The target is a GGDEF domain-containing protein from Bacillus sp. AFS040349.

Target sequence: MKMRKSKVRSMEMALMYLDIDSFKQVNDTFGHAGGDAILIEFSRRIQNSIRNKDIVCRLSGDEFVIIVSIPSDEEVVQKIASQIQVELKQPILFEHHQIRITASIGISIYNDVELTSEELIKRADNALYEVKENGKNDVTFWCDSFVNK

Starting antibody Fv, numbered sequentially along each chain: VH: EVQLQESGPSLVKPSQTLSLTCSVTGDSISRGSWSWIRKFPGNKLEYMGYINSGGYTEYHPSLKSRISITRDTSKNQYYLQLNSVTTEDTATYYCASGSGSVWGAGTTVTVSS VL: DIVLTQSPATLSVTPGDSVSLSCRASQSVKQFLHWYQQKSHESPRLLIKYTNQRFSGIPSRFSGSGSGTDFTLSINSVETEDFGMYFCQQVDDTPYTFGGGTKLEIK

The predicted pose of the binder on its target:
Amino acid sequence: MKMRKSKVRSMEMALMYLDIDSFKQVNDTFGHAGGDAILIEFSRRIQNSIRNKDIVCRLSGDEFVIIVSIPSDEEVVQKIASQIQVELKQPILFEHHQIRITASIGISIYNDVELTSEELIKRADNALYEVKENGKNDVTFWCDSFVNK
Amino acid sequence: EVQLQESGPSLVKPSQTLSLTCSVTGDSISRGSWSWIRKFPGNKLEYMGYINSGGYTEYHPSLKSRISITRDTSKNQYYLQLNSVTTEDTATYYCASGSGSVWGAGTTVTVSS
Amino acid sequence: DIVLTQSPATLSVTPGDSVSLSCRASQSVKQFLHWYQQKSHESPRLLIKYTNQRFSGIPSRFSGSGSGTDFTLSINSVETEDFGMYFCQQVDDTPYTFGGGTKLEIK
């Protein structure tokens, strides 16, 4: 098996898009103070699940992105994703309430020299959409079969 | 099956440059990341640095001023250069996959006048 | 640099014993810790990835546990081929430092 070199760029990173499932319901039940508490604790648990060299950013509302730096194998990305899901099994305490949340995670991997940053983002978002369409509270990597028509 | 093999001199004089080659078979070095690690007398392991799939490198801070890791994807080889060596650089040098799943056999380099 | 301290430095056991090897980090490395075995005249062999994921082909008598700063490699019913050096490595941040090792030897 032989691959033409000019068509393959080395893998440099993975992009993980995360949404907190049913965050509107949290705000409706516990107010914006409850929603804020969830966002703070969610961010803290993500920080405890990623490597020191990885980056987490809040995009807006209940949306987060994680940038996983090299090495680019799927195993480290999958380990991070699964650890986040494990951390979320612990309820979040807010004013004598135990709040249980889950998250949907879509992942794209930069493994093609022709892949723009815009396409990498689009792929992560498409993978996230697939998780949400298939019942939420799950993780999926983008693949070619997610190309919509 | 992925295999890594180190090659280069076994003796280098102080102040010279140590140059080693890692030849990789069974996988392309254009994918993943590839590392150099050394083991000093007394069984201490030191991670020296890596080159990733995009050609970017990251080095141990104490070596940054004198280390270079490069590659030639057409030969499926990657290289270590360590400038201005001293007797403290005497060690067994290993190349390894970035995951640590595959290691070369190691090559012992003595730095001596 | 993140310092990994392994204890004990030497562990003398009889085949069939079960043992635990300790690795303590100077700061949290979360789950990003690997374990290696190195026998005399061989290169290191990856045993456990990310605290508790046994690498392909590694016997089930090897297991890893821990998190944060305290990690354990367990060997249930040591076999004669298990004698040698054991190293932990953190992969949370560069440089990806190693512990000083534990020598597992026959009693």

All structures and outcomes here are computed predictions, not assay results.

## Variant 1

Problem: Heavy-chain Y56 in CDR-H2 has no steady contact, while light-chain K30 in CDR-L1 packs against target N48. What does heavy-chain Y56->R / light-chain K30->T do?

Solution: It ranks worse, so the starting Fv remains the working design. No reliable pose emerges. Threonine may be too short to reach N48, but either mutation could be responsible.

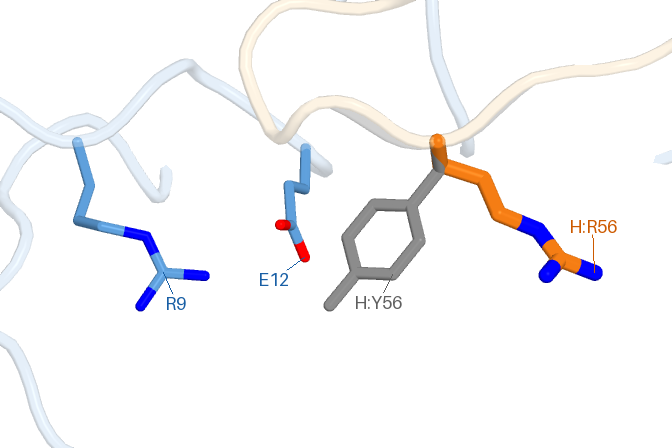
Heavy-chain Y56->R overlaid on the earlier pose near target R9 and E12, with the old side chain gray, the new orange and target residues blue. Throughout, dashed lines are the polar contacts of just the one model drawn; the text follows the consensus of the predictions, so the two can differ.

## Variant 2

Problem: Heavy-chain Y50 and N52, in CDR-H2, both rest against target I70. How does heavy-chain Y50->R / N52->V fare?

Solution: Far worse, and its placement is uncertain. A charged arginine plausibly suits hydrophobic I70 less than an aromatic ring does, though valine may contribute.

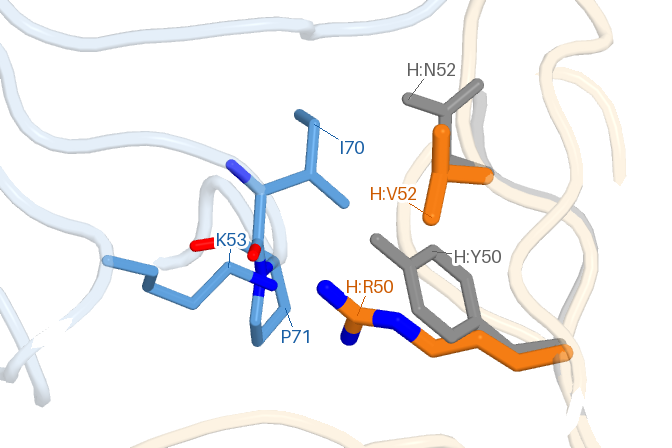
Heavy-chain Y50->R / N52->V overlaid on the earlier pose, with target K53, I70 and P71.

## Variant 3

Problem: Light-chain Q31 in CDR-L1 packs against target K79 and Q83, and light-chain D92 in CDR-L3 hydrogen-bonds to the backbone of target N52. What follows from light-chain Q31->S / D92->N?

Solution: The pair ranks better and becomes the working design. Serine only grazes its neighbors, while asparagine keeps the backbone pairing and bonds to target N52's side chain. Heavy-chain S33 and light-chain K30 gain hydrogen bonds to the backbone of target P71 and Q47, respectively, although light-chain Y96 loses one to target K53. An amide, able to donate and accept, may suit this loop, but neither mutation is isolated.

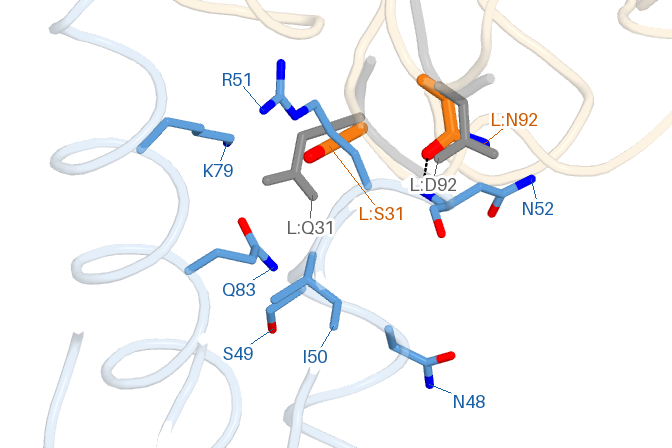
Light-chain Q31->S / D92->N with target N48 through N52, K79 and Q83.

## Variant 4

Problem: Heavy-chain S53 in CDR-H2 hydrogen-bonds to target E12. Light-chain Y50 in CDR-L2 bonds to target D73 and lies against V76 and K79. Where does heavy-chain S53->A / light-chain Y50->R land?

Solution: It ranks far worse, without a dependable pose. Alanine lacks the bonding hydroxyl, and arginine would put positive charge beside target K79; either could hurt.

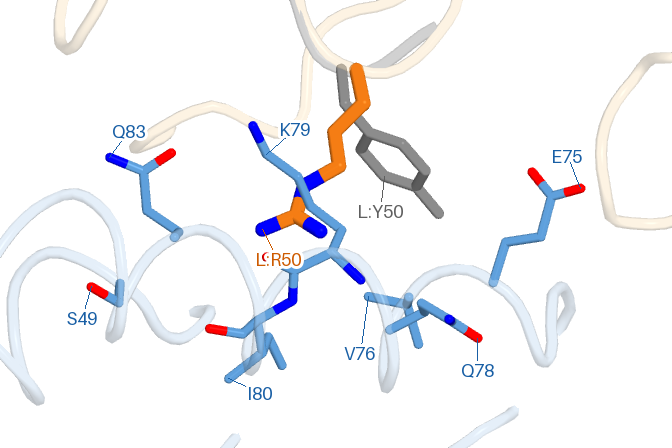
Light-chain Y50->R overlaid on the earlier pose near target E75, V76 and K79.

## Variant 5

Problem: Heavy-chain G98 in CDR-H3 just brushes target S72, and light-chain N92 bonds to target N52. What happens with heavy-chain G98->F / light-chain N92->D?

Solution: The variant ranks worse. Phenylalanine packs against target P71, but aspartate loses the backbone pairing with target N52, and the bonds recently gained by heavy-chain S33 and light-chain K30 disappear. This fits a preference for asparagine, though the bulky ring could also be responsible.

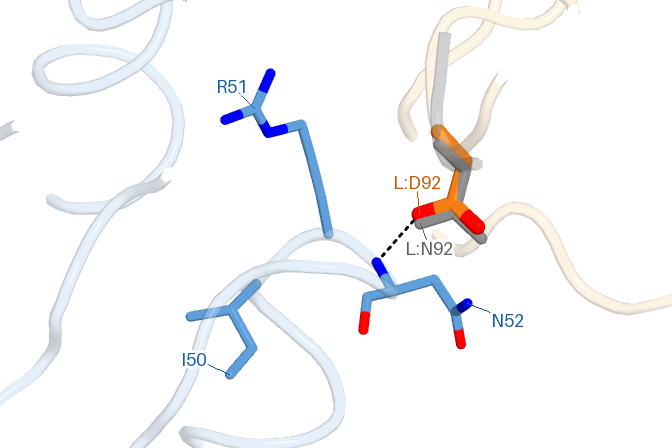
Light-chain N92->D with target I50, R51 and N52.

## Variant 6

Problem: Light-chain K49, a framework residue, forms salt bridges with target D73 and E75. What does light-chain K49->D bring?

Solution: A worse ranking. Aspartate finds a salt bridge with target K79 but sits near the like charge of E75, and light-chain Y50 loses its contacts with target D73 and V76. This acidic patch seems to need a positive partner.

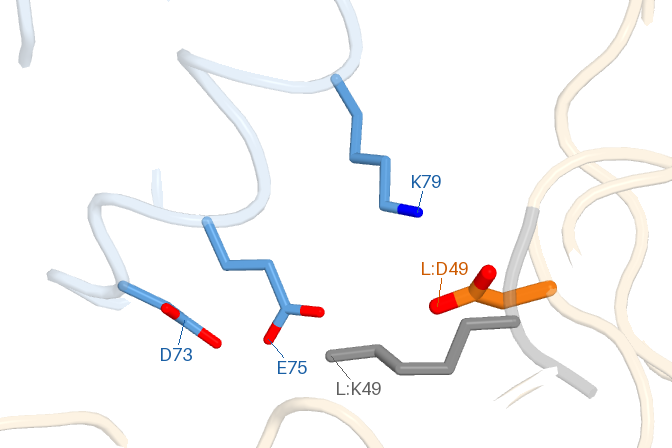
Light-chain K49->D with target D73, E75 and K79.

## Variant 7

Problem: Heavy-chain G54 in CDR-H2 skims target V8 and S10, as heavy-chain G98 does target S72. How does heavy-chain G54->L / G98->N compare?

Solution: It ranks about the same and is not kept. Leucine packs against target S10, E12 and N111, and asparagine bonds to the backbone of target P71. Light-chain K49 and Y50 both lose their links to target D73, perhaps canceling the gains.

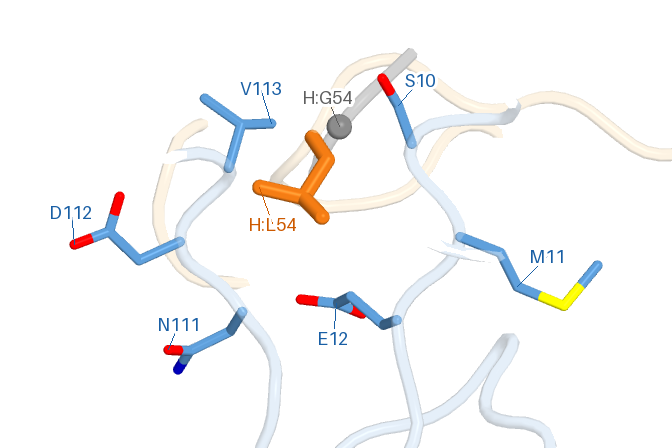
Heavy-chain G54->L near target S10, E12 and N111.

## Variant 8

Problem: Light-chain Y96 in CDR-L3 now only grazes target R51 and K53. What is the effect of light-chain Y96->F?

Solution: The ranking holds level, and tyrosine stays. Phenylalanine makes no steady contact, and the missing hydroxyl apparently matters little here.

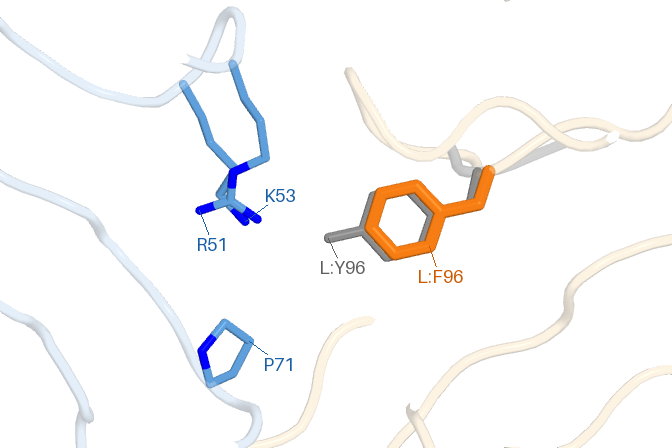
Light-chain Y96->F with target R51, K53 and P71.

## Variant 9

Problem: Light-chain K30 packs against target N48 and hydrogen-bonds to target N52 and the backbone of Q47 and I50. Light-chain Y50 still meets target D73, V76 and K79. What comes of light-chain K30->R / Y50->H?

Solution: This pair ranks far worse and cannot be placed with confidence. Arginine's broad tip may not fit where lysine does, or histidine may cover too little of the target helix.

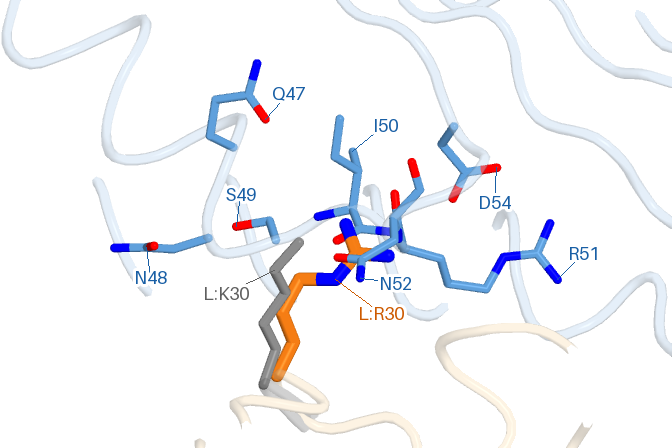
Light-chain K30->R overlaid on the earlier pose, with target Q47 through N52 and D54.

## Variant 10

Problem: Heavy-chain Y56 now packs against target M11, while light-chain S31 hardly reaches target K79 and Q83. How does heavy-chain Y56->T / light-chain S31->E rank?

Solution: About even, so the working design stands. Glutamate forms a salt bridge with target K79, while threonine merely brushes target R9. The lost packing may offset the new bridge, or both may matter little.

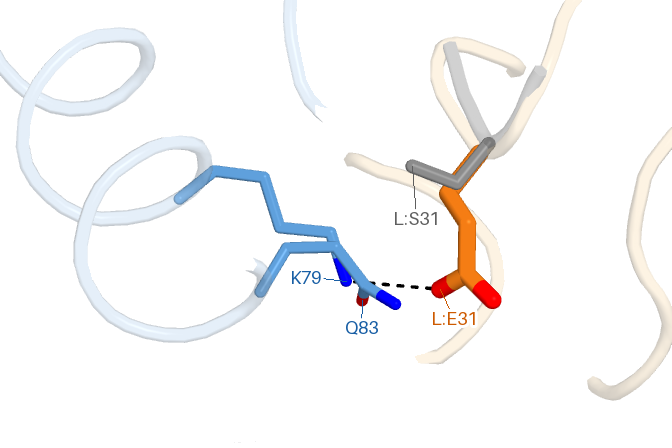
Light-chain S31->E with target K79 and Q83.

## Variant 11

Problem: Heavy-chain G98 lies at the edge of target S72, and light-chain Y50 rests on target V76 and K79. What about heavy-chain G98->A / light-chain Y50->R?

Solution: The ranking is far worse, with no trustworthy pose. Variant 4 shares the arginine and the outcome, which points to the loss of tyrosine, although that mutation is never tested alone.

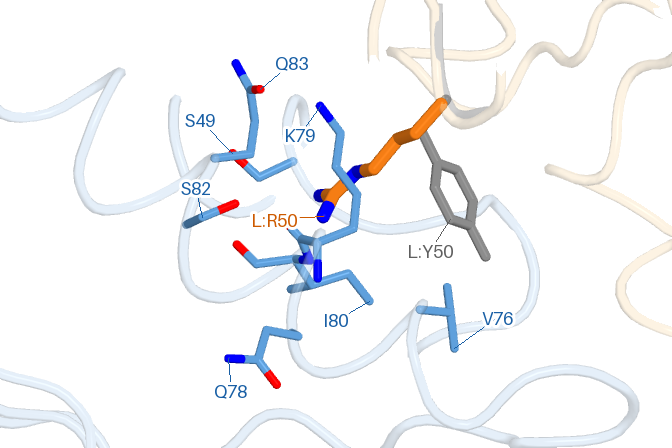
Light-chain Y50->R overlaid on the earlier pose near target V76, K79 and I80.

## Variant 12

Problem: Light-chain S31 makes only glancing contact with target K79 and Q83. What does light-chain S31->F do?

Solution: It ranks better and is carried forward. The ring packs against target S49, K79 and Q83. Lysine and glutamine have nonpolar stems, which a flat ring probably covers better than the polar residues tried here.

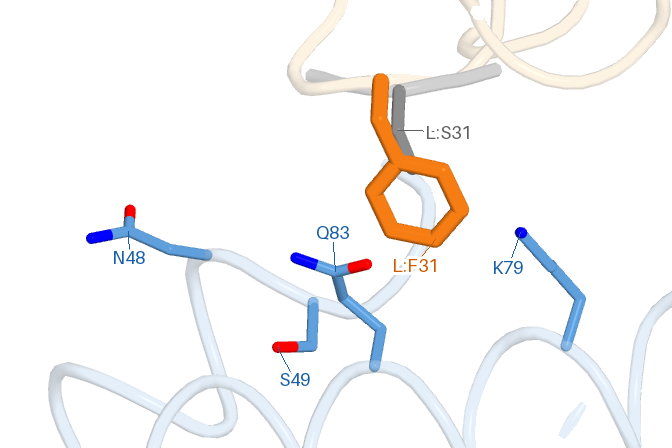
Light-chain S31->F with target N48, S49, K79 and Q83.

## Variant 13

Problem: Light-chain N92 hydrogen-bonds to both the backbone and side chain of target N52. How does light-chain N92->R fare?

Solution: Far worse, and the pose becomes doubtful. Arginine is probably too long for this close pairing, and its charge may be unwelcome near target R51.

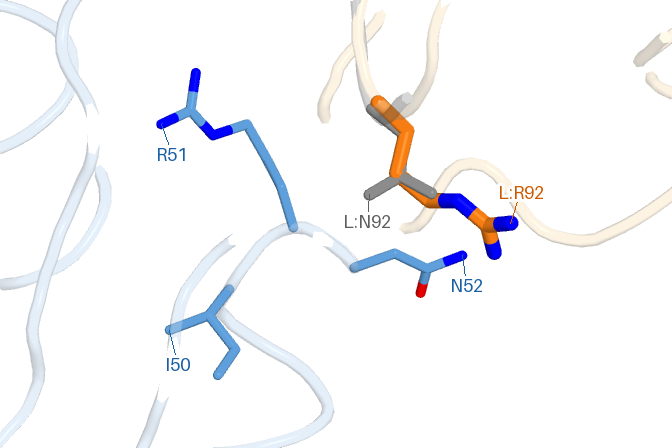
Light-chain N92->R overlaid on the earlier pose, with target I50, R51 and N52.

## Variant 14

Problem: Heavy-chain G98 now has no steady contact, and light-chain Q53 in CDR-L2 just reaches target K79. What follows from heavy-chain G98->V / light-chain Q53->E?

Solution: The variant ranks better and takes over as the working design. Valine packs against target P71, and glutamate forms a salt bridge with target K79. Heavy-chain S33 shifts its bonding from target P71 to D73, and light-chain Y50 gains a bond to target E75 while leaving V76. Compact hydrophobic packing and charge pairing may both help, but their shares are unknown.

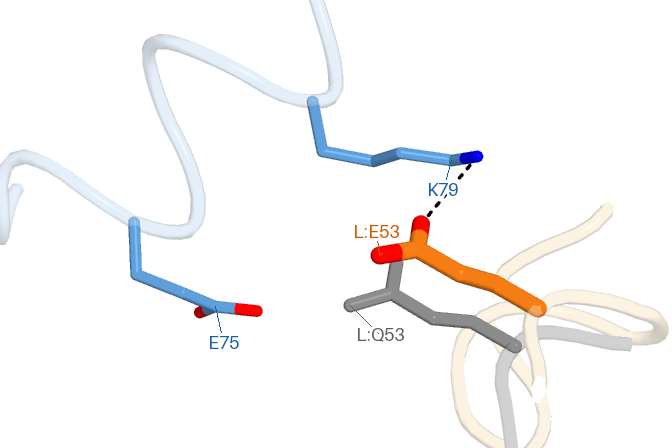
Light-chain Q53->E with target E75 and K79.

## What the target wants

The best design carries heavy-chain G98->V and light-chain Q31->F / Q53->E / D92->N. It ranks far better than the start, with a confidently predicted interface.

Final sequence: VH: EVQLQESGPSLVKPSQTLSLTCSVTGDSISRGSWSWIRKFPGNKLEYMGYINSGGYTEYHPSLKSRISITRDTSKNQYYLQLNSVTTEDTATYYCASVSGSVWGAGTTVTVSS VL: DIVLTQSPATLSVTPGDSVSLSCRASQSVKFFLHWYQQKSHESPRLLIKYTNERFSGIPSRFSGSGSGTDFTLSINSVETEDFGMYFCQQVNDTPYTFGGGTKLEIK

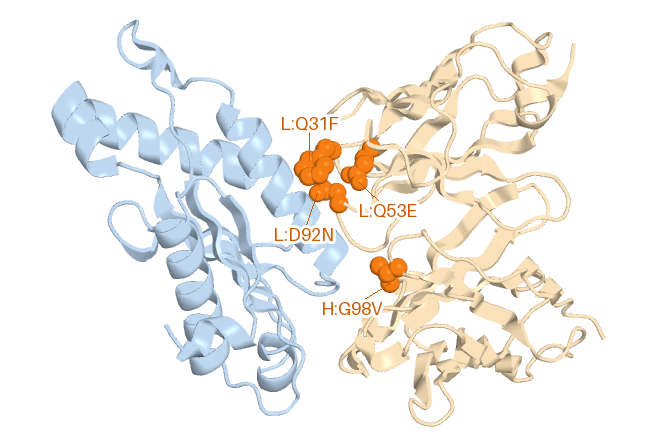
The whole final complex, with the target pale blue, the binder pale orange and the changed side chains as orange spheres.

The predictions favor aromatic rings at light-chain 31, 32 and 50, covering the target surface around S49, E75, K79 and Q83. They favor lysine at light-chain 49 facing target E75, with lysine at light-chain 30 and asparagine at 92 bonding to the target's Q47–N52 stretch. Heavy-chain Y50 and E58 are retained, meeting target I70 and P71, and K53, respectively. Valine at heavy-chain 98 and glutamate at light-chain 53 are supported only as a pair.

The predictions argue against acid at light-chain 49, arginine at light-chain 92 and, from paired mutations only, replacing light-chain K30 or either chain's Y50. New contacts alone do not ensure a better ranking, especially when established ones are lost.